User: The target is a YqgE/AlgH family protein: MKSSRRAALLALPVWFLAAAACAQGTSNTFFLVARPGMPDPNFRESVVLVTQDERGQATGVIINRPTDRSLAELLPSERFKSFTEPIFFGGPVAQQGLFAVFRAERLAGEAVTMLPGLYLALQPGTIDALINSPPPRIRFFSGYSGWAPGQLRGELERGDWLVVDADADTVFRKDTSKLWQDMVRRAGAIRADAGPAGQSRPRLTSSDR

The starting antibody Fv, with its heavy (HC) and light (LC) chains each numbered sequentially, is: VH: QVQLQESGPGLVKPSETLSLTCTVSGFSISNEEWHWVRQAPGKGLEWLGVIQFNGNTNYNTPFTSRLTISVDTSKNQFSLKLSSVTAADTAVYYCARQEFLDGLHWGQGTLVTVSS VL: EIVLTQSPDFQSVTPKEKVTITCRASQSVLFSLHWYQQKPDQSPKLLIKHYFGPVSGIPSRFSGSGSGTDFTLTINSLEAEDAATYYCQQSYSDPITFGQGTKLEIK

A model of the two together, with the target as the first chain:
């Protein structure tokens, strides 16, 4: 089940177009919450911060899978000394790459707008700038998660994911060990509010095409 | 101390499958990234592919149709199979370990000659 | 694919000289640039990781610098045992790629 879909997604040079859309704020952002029993070990019990463009292409990072290493530990120099929080596993794409989610009033380089004041840095120049002038909140990720056009819709229709509204405070939670359970419960409350006659999940605005 | 040891036949006939095994000591194979790299006599280094800690493989484009990298966790080994070999596949073959954001830590290498 | 171009391809050097080898990446590799030493009939040995960090057991005469696209390996006082081929390598993006190599020989 860990499939050629993930490998095919690695080949697409998609962020040139997404970067333009993100500058204009046209992307849709949410949490994907893996359903219990998700078979893909990359995403089992994961919560993924994801933004989706108008074509249904999606990009994001797993926010609840900390590693046991920090930048300070991996890169022992004065430049990295202050980055003592664990690096998180963001997903199977570019696993040797370094990416970041950060808060800022203004961008210091190219970044994907996830929410107002919340950005995903995928470009190495932006990461370098963030290390040199750290924002108040930043979290680093190894690898990221990506979906080709139509892929996420197929996974949603198959029932692989629950969808929950995203917020920046959840992204920066210090202890993420219970995050998946909390998000499953939150998604269950949404279904309970919808009741037997209601619909099962929040609407995905740009992905319905 | 991680130790990597390549093993396999040093001579392979054209059109057959080259098969090598890397035995890993000192670490669990399922925790890291594990690479194959080769070097033709007198030439530079050529990356063949990797098996990642999540079980995914990624192969260099020229080899995608001929290369298989696999792991046997019970033996703490990973393997390379390269099908349909020619004289151009004669090289020293290296296995290598990579930690996150680290460089490659190489095995001793084994020469494989493709000849009739 | 990220192309790494080393300079020079070959250099004949005198012991005690300072040697500089450069590696240019076709696009930024951030800090995921590593240097290897390969002596004749031996496997490559990791020398400098993350462009600047010498590996444990590497003589202090070896140092690395740079970032982004332009990287330098420096040997501050060459020893005879440093005669080898030197490779840069990026692991920022698949496929992993190597520079073409720089061969150092002793005069």
């Amino acid at each position: 089940m860990k499939s050629s879909r993930r490998a095919a997604l690695l080949a697409l040079p998609v962020w040139f177009l997404a970067a333009a859309a993100c500058a204009q704020g046209t992307s849709n952002t949410f949490f994907l919450v893996a359903r219990p029993g998700m078979p893909d070990p990359n995403f089992r019990e994961s919560v993924v911060l994801v933004t989706q463009d108008e074509r249904g292409q999606a990009t994001g990072v797993i926010i609840n899978r900390p590693t046991d290493r920090s930048l300070a530990e991996l890169l022992p120099s004065e430049r990295f000394k202050s980055f003592t929080e664990p690096i998180f596993f963001g997903g199977p794409v570019a696993q040797q790459g370094l990416f970041a989610v950060f808060r800022a009033e203004r961008l210091a380089g190219e970044a994907v707008t996830m929410l107002p004041g919340l950005y995903l840095a995928l470009q190495p120049g932006t990461i370098d700038a963030l290390i040199n002038s750290p924002p108040p909140r930043i979290r680093f990720f190894s690898g990221y998660s990506g979906w080709a056009p139509g892929q996420l819709r197929g996974e949603l229709e198959r029932g692989d994911w629950l969808v929950v509204d995203a917020d920046a405070d959840t992204v920066f939670r210090k202890d993420t060990s219970k995050l998946w359970q909390d998000m499953v419960r939150r998604a269950g409350a949404i279904r309970a509010d919808a009741g037997p006659a209601g619909q099962s999940r929040p609407r995905l605005t740009s992905s319905d095409r | 101390q991680v130790q990597l040891q390549e093993s396999g036949p040093g001579l392979v006939k054209p059109s057959e499958t080259l098969s090598l095994t890397c035995t890993v000591s000192g670490f669990s194979i399922s925790n890291e990234e594990w690479h194959w790299v080769r070097q033709a006599p007198g030439k530079g280094l050529e990356w063949l592919g990797v098996i990642q800690f999540n079980g995914n493989t990624n192969y260099n484009t020229p080899f995608t149709s001929r290369l298989t990298i696999s792991v046997d966790t019970s033996k703490n080994q990973f393997s390379l199979k390269l099908s349909s070999v020619t004289a151009a596949d004669t090289a020293v073959y290296y296995c290598a370990r990579q930690e996150f954001l680290d460089g490659l830590h190489w095995g001793q290498g084994t020469l494989v000659t493709v000849s009739s | 694919e990220i192309v790494l171009t080393q300079s020079p391809d070959f250099q004949s050097v005198t012991p005690k000289e300072k040697v500089t080898i450069t590696c240019r990446a076709s696009q930024s590799v951030l800090f995921s640039l590593h240097w290897y030493q390969q002596k004749p009939d031996q496997s490559p040995k990791l020398l400098i990781k993350h462009y600047f960090g010498p590996v444990s057991g590497i003589p202090s005469r070896f140092s690395g610098s740079g970032s982004g696209t332009d990287f330098t390996l420096t040997i501050n006082s060459l020893e005879a045992e440093d005669a080898a081929t030197y490779y840069c390598q990026q692991s920022y993006s698949d496929p992993i790629t190597f520079g073409q190599g720089t061969k150092l020989e002793i005069k």

Expert: Every structure and binding outcome here is a computational prediction, and none comes from an assay.

User: Is binding to the target diminished in the candidate with HC F53→V/HC D102→S/LC Y51→W?

Expert: No, predicted binding is about the same, so the starting design stays. HC F53 rests against target F89, a contact the smaller valine gives up. HC S102 grazes target Q96 as the aspartate did, while LC W51 loses the tyrosine's faint contact with target R79. The pose shifts and LC F31 leaves target L75, so neither that contact nor the one with target F89 seems indispensable.

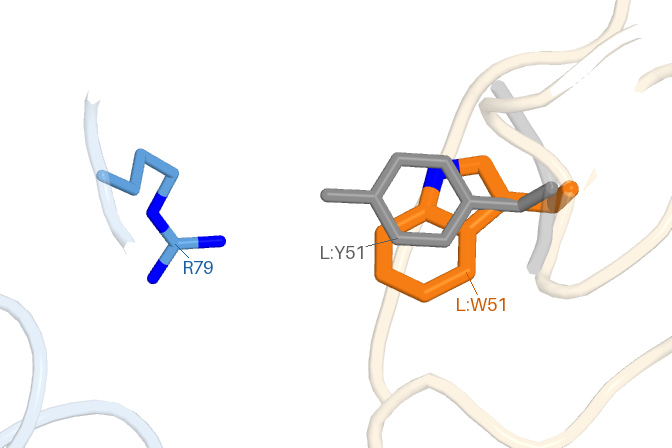
LC Y51→W is shown near target R79, with the old side chain gray, the new one orange and target residues blue. Throughout, dashed lines are the polar contacts of just the one model drawn; the discussion ignores those that don't recur across predictions.

User: Does HC Q52→Y/HC N56→D/HC F100→L reduce how well the binder holds onto the target?

Expert: No, the predicted hold is essentially unaffected, and the swaps are not kept. HC Y52 still lies against target Q95 but lacks the glutamine's hydrogen bond. HC D56 turns a faint contact with target N42 into a hydrogen bond and reaches target K2 and S3. HC L100 keeps target L74, trading I87 and S142 for T67. The pose shifts, and HC E99 gains a salt bridge to target R69. Gains and losses may cancel.

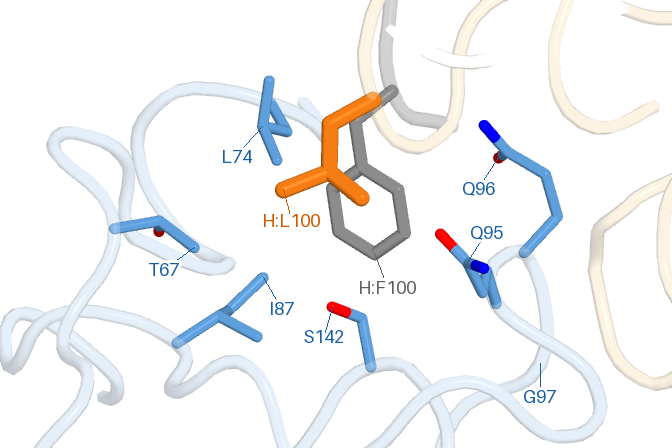
HC F100→L is shown with target T67, L74, I87 and S142.

User: Consider HC E99→Y/HC L101→I/LC Y92→S. Does it raise, lower or preserve binding?

Expert: It lowers predicted binding sharply. Beforehand, HC E99 only brushes target Q96, HC L101 meets target L74 and Q96, with a backbone hydrogen bond to the latter, and LC Y92 covers target G97 and P124. This candidate has no reliable pose, so its contacts are unknown. Reshaping the leucine or removing the ring could each be costly.

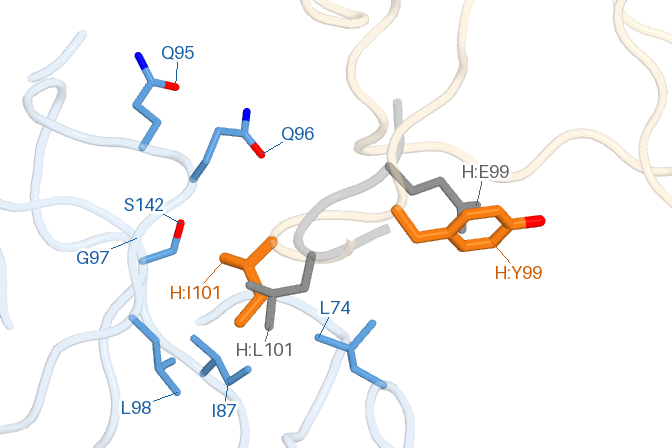
HC L101→I/HC E99→Y is shown with target L74, Q96 and their neighbours.

User: Is binding diminished with HC D102→L/LC S91→T/LC Y92→L?

Expert: Yes, it is predicted to be diminished. HC D102 and LC S91 originally just skim target Q96, whereas LC Y92 sits against target G97 and P124. Leucine may cover that patch less well than a flat ring, but the new arrangement is uncertain and no swap can be singled out.

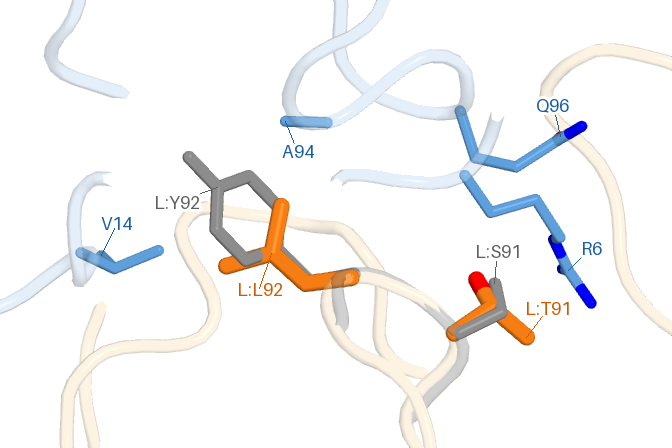
LC Y92→L/LC S91→T is shown with target R6, V14, A94 and Q96, with the old binder overlaid on the new pose.

User: Does LC F31→Y alone loosen the binder's hold?

Expert: Yes, the modelled hold is reduced. LC F31 nestles among target L75, F80 and L98, all hydrophobic. Tyrosine adds only a hydroxyl, yet the complex can no longer be placed with confidence. A plausible reason is that burying a polar group in this greasy patch strips away its water without supplying a hydrogen-bond partner.

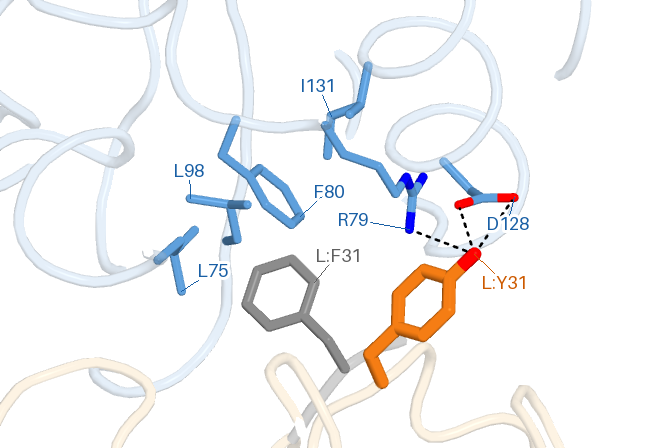
LC F31→Y is shown with target L75, F80, L98 and nearby residues.

User: Consider HC Q98→Y. Does binding rise, fall or stay level?

Expert: Predicted binding falls steeply. HC Q98 lies against target Q96, and no dependable pose emerges with tyrosine there. A rigid aromatic ring may simply not fit where the slimmer, flexible glutamine does.

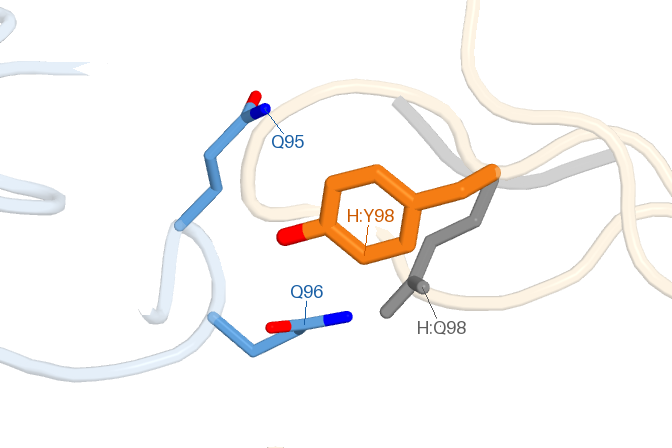
HC Q98→Y is shown with target Q95 and Q96, with the old binder overlaid on the new pose.

User: Is binding diminished in the HC F100→S/LC F31→I candidate?

Expert: Yes, computed binding is greatly diminished. HC F100 contacts target L74, I87 and S142, while LC F31 occupies the patch at target L75, F80 and L98. Removing both rings probably sacrifices much hydrophobic packing, though the new contacts cannot be read reliably and the cost cannot be divided between the swaps.

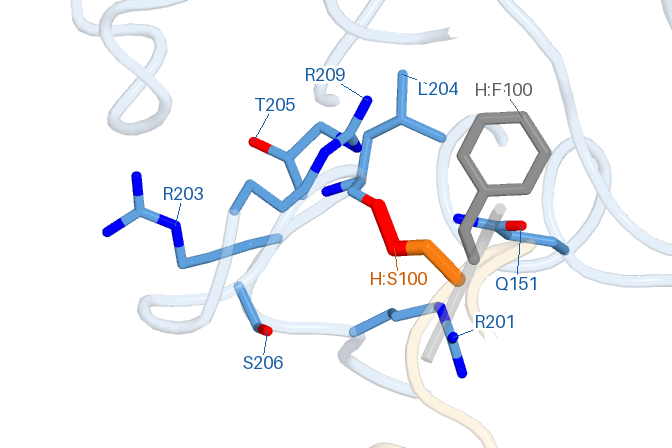
HC F100→S is shown with target Q151, R201, R203 and L204, with the old binder overlaid on the new pose.

User: Does HC F53→T/LC Y92→F weaken the hold on the target?

Expert: Yes, the expected hold is weaker. Threonine removes the ring that meets target F89, and phenylalanine drops the hydroxyl from the ring beside target G97 and P124. The resulting pose is uncertain. The earlier tolerance of HC V53 hints that the hydroxyl matters, but neither swap is tested alone.

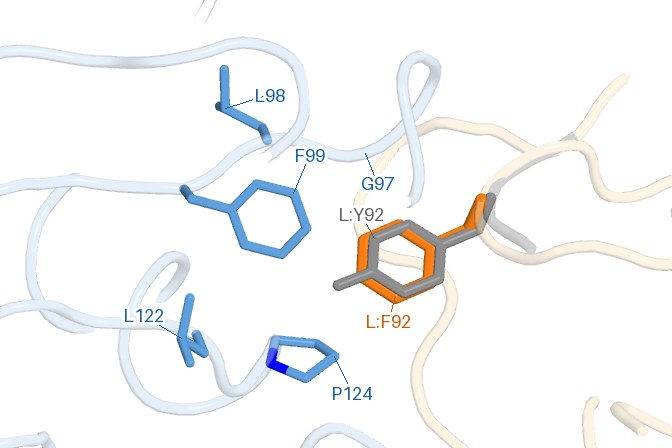
LC Y92→F is shown with target G97, L98, F99, L122 and P124.

User: Consider HC D102→E/LC L30→F. Does it raise, lower or preserve binding?

Expert: It lowers predicted binding by a wide margin. LC L30 fits against target P124, I127 and D128, while HC D102 hardly reaches target Q96. Both replacements are larger, so crowding is possible, especially around the leucine's site, but there is no trustworthy pose to confirm it.

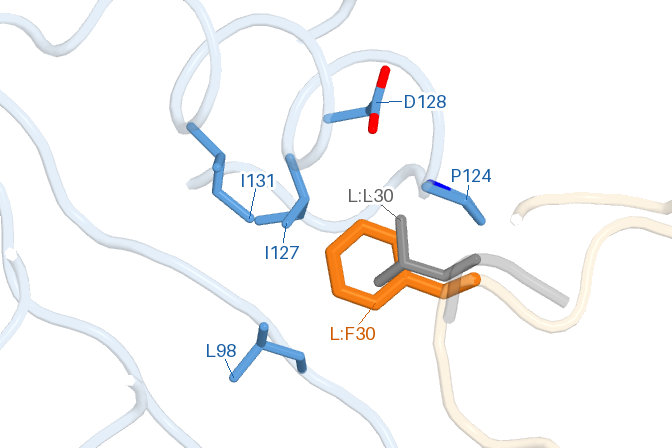
LC L30→F is shown with target L98, P124, I127, D128 and I131.

User: Is binding diminished with HC F100→Q by itself?

Expert: Yes, modelled binding is diminished. The ring against target L74, I87 and S142 becomes a polar amide, and the binder's placement becomes unclear. Since leucine is tolerated here in one combination and serine appears in a much weaker one, the position seems to prefer a sizeable hydrophobic side chain.

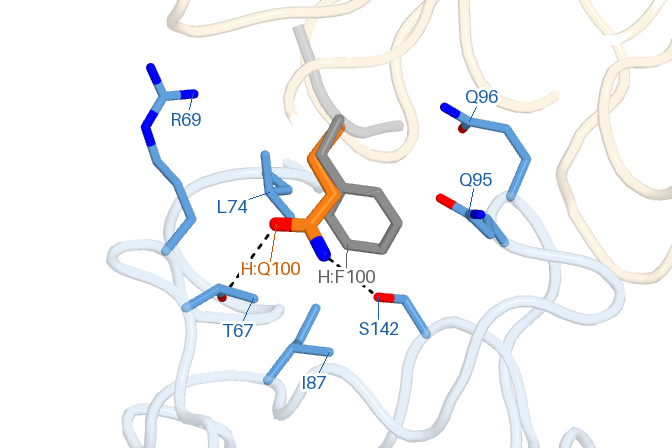
HC F100→Q is shown with target T67, R69, L74, I87 and S142.

User: Does HC Q98→T/HC E99→Q reduce the binder's hold?

Expert: Yes, the predicted hold is greatly reduced, and the starting Fv remains the best design so far. Both original residues adjoin target Q96, HC E99 only marginally, and the new contacts are unresolved. With both larger and smaller replacements faring badly, HC Q98 may have a particularly suitable length, although losing the neighbouring charge could also contribute here.

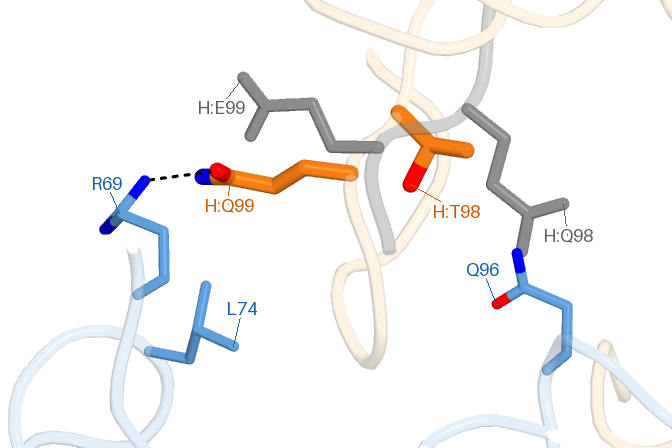
HC Q98→T/HC E99→Q is shown with target R69, L74 and Q96.

User: Consider HC E33→N/HC N56→D/LC I96→F. Does binding rise, fall or stay level?

Expert: Predicted binding rises, making this the best design so far. Where HC N56 merely brushes target N42 and P92, the aspartate hydrogen-bonds to target N42 and Q95, whose amides are natural donors for a carboxylate. LC F96 reaches target Q96, which the isoleucine does not, while HC N33 gives up the glutamate's hydrogen bond to that residue.

Elsewhere, HC E99 gains a salt bridge to target R69, HC Q52 loses its hydrogen bond to target Q95, and HC Q98 and HC F100 ease off target Q96 and L74, respectively. The aspartate's bonds may explain the gain, but the three swaps carry forward without any being isolated.

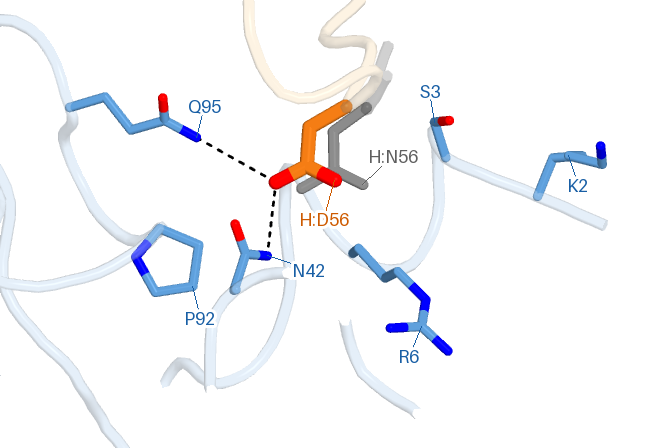
HC N56→D is shown with target R6, N42, P92 and Q95.

User: Is binding diminished when that design takes HC Y59→Q/LC F96→I?

Expert: No, it is predicted to be enhanced, and this candidate becomes the best design so far. HC Q59 loses the tyrosine's glancing contact with target S4, and restoring LC I96 removes the ring's contact with target Q96, so that ring is evidently unnecessary. Target R69 now lies against HC F100 instead of pairing with HC E99. Neither new side chain steadily touches the target, so the contacts do not readily explain the improvement.

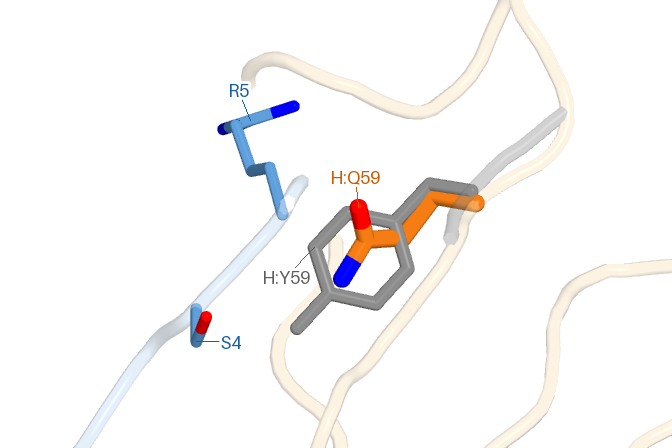
HC Y59→Q is shown with target S4 and R5.

User: Does adding LC Y92→A loosen the hold?

Expert: Yes, the computed hold is reduced, so the tyrosine stays. Its ring spans target G97 and P124, whereas alanine scarcely reaches G97 and loses P124. This single swap suggests that covering the patch matters, as glycine and proline offer good surfaces for a flat ring. It also fits the weaker candidates carrying serine, leucine or phenylalanine here, though the phenylalanine case suggests a ring alone may not suffice.

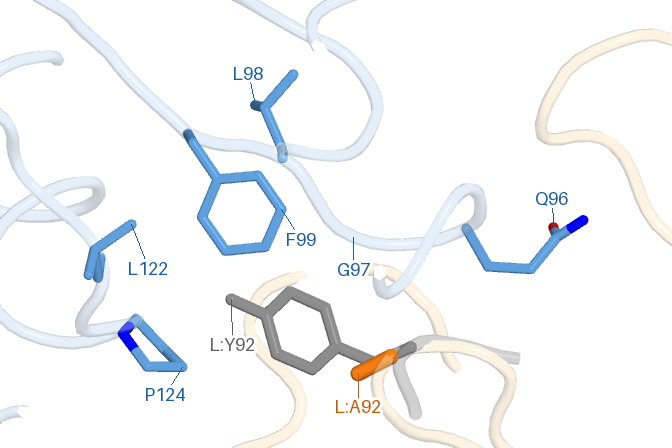
LC Y92→A is shown with target G97, P124 and surrounding residues.

User: Consider HC Q52→Y on its own. Does it raise, lower or preserve binding?

Expert: It raises predicted binding over the best design so far, and the swap is kept. The glutamine rests on target Q95 alone, while tyrosine extends across target Q95 and Q96. HC L101 also gains contact with target S142. The same swap earlier belongs to a candidate with no net gain, but here the glutamine has no hydrogen bond left to lose, which may let the broader ring pay off.

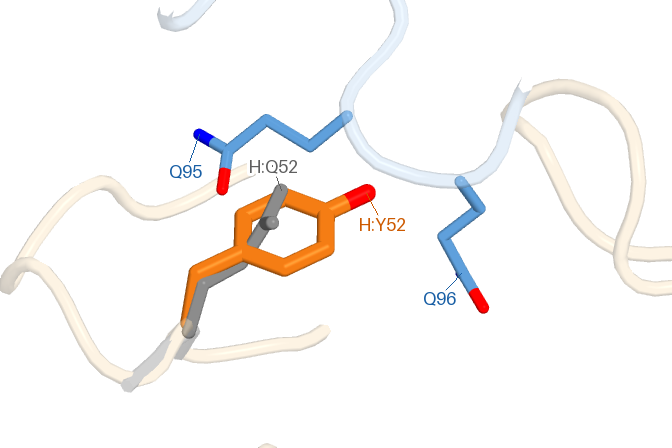
HC Q52→Y is shown with target Q95 and Q96.

User: Which design is best overall?

Expert: The one carrying HC E33→N/HC Q52→Y/HC N56→D/HC Y59→Q with the original LC, which is predicted to bind far better than the start and has a confidently modelled interface. Its sequence is: VH: QVQLQESGPGLVKPSETLSLTCTVSGFSISNENWHWVRQAPGKGLEWLGVIYFNGDTNQNTPFTSRLTISVDTSKNQFSLKLSSVTAADTAVYYCARQEFLDGLHWGQGTLVTVSS VL: EIVLTQSPDFQSVTPKEKVTITCRASQSVLFSLHWYQQKPDQSPKLLIKHYFGPVSGIPSRFSGSGSGTDFTLTINSLEAEDAATYYCQQSYSDPITFGQGTKLEIK

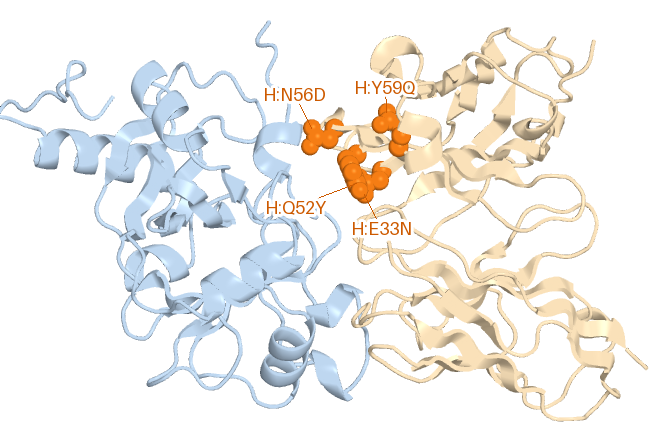
The whole final complex is shown with the target pale blue, the binder pale orange and the side chains that differ from the start as orange spheres.

User: What does this target want from a binder?

Expert: The predictions favor hydrophobic packing beside a polar network. For packing, they favor phenylalanine at LC 31 against target L71, L75, F80 and L98, leucine at LC 30 near target P124 and I127, and tyrosine at LC 92 over target G97 and P124. HC F100 supplies nonpolar bulk against target T67, R69, I87 and S142, while HC L101, LC H50 and LC F52 line the stretch around target L74 and L75.

On the polar side, they favor a tyrosine at HC 52 across target Q95 and Q96, surrounded by hydrogen-bonding side chains. HC Q98 bonds to target Q96, HC N54 to target N42 and Q95, and HC D56 to target Q95, with a salt bridge to target R6.

They argue against a hydroxyl at LC 31, a polar residue at HC 100, and replacing HC Q98 or LC Y92. Enlarging LC L30 or reshaping HC L101 also looks risky, though that evidence comes only from combined swaps.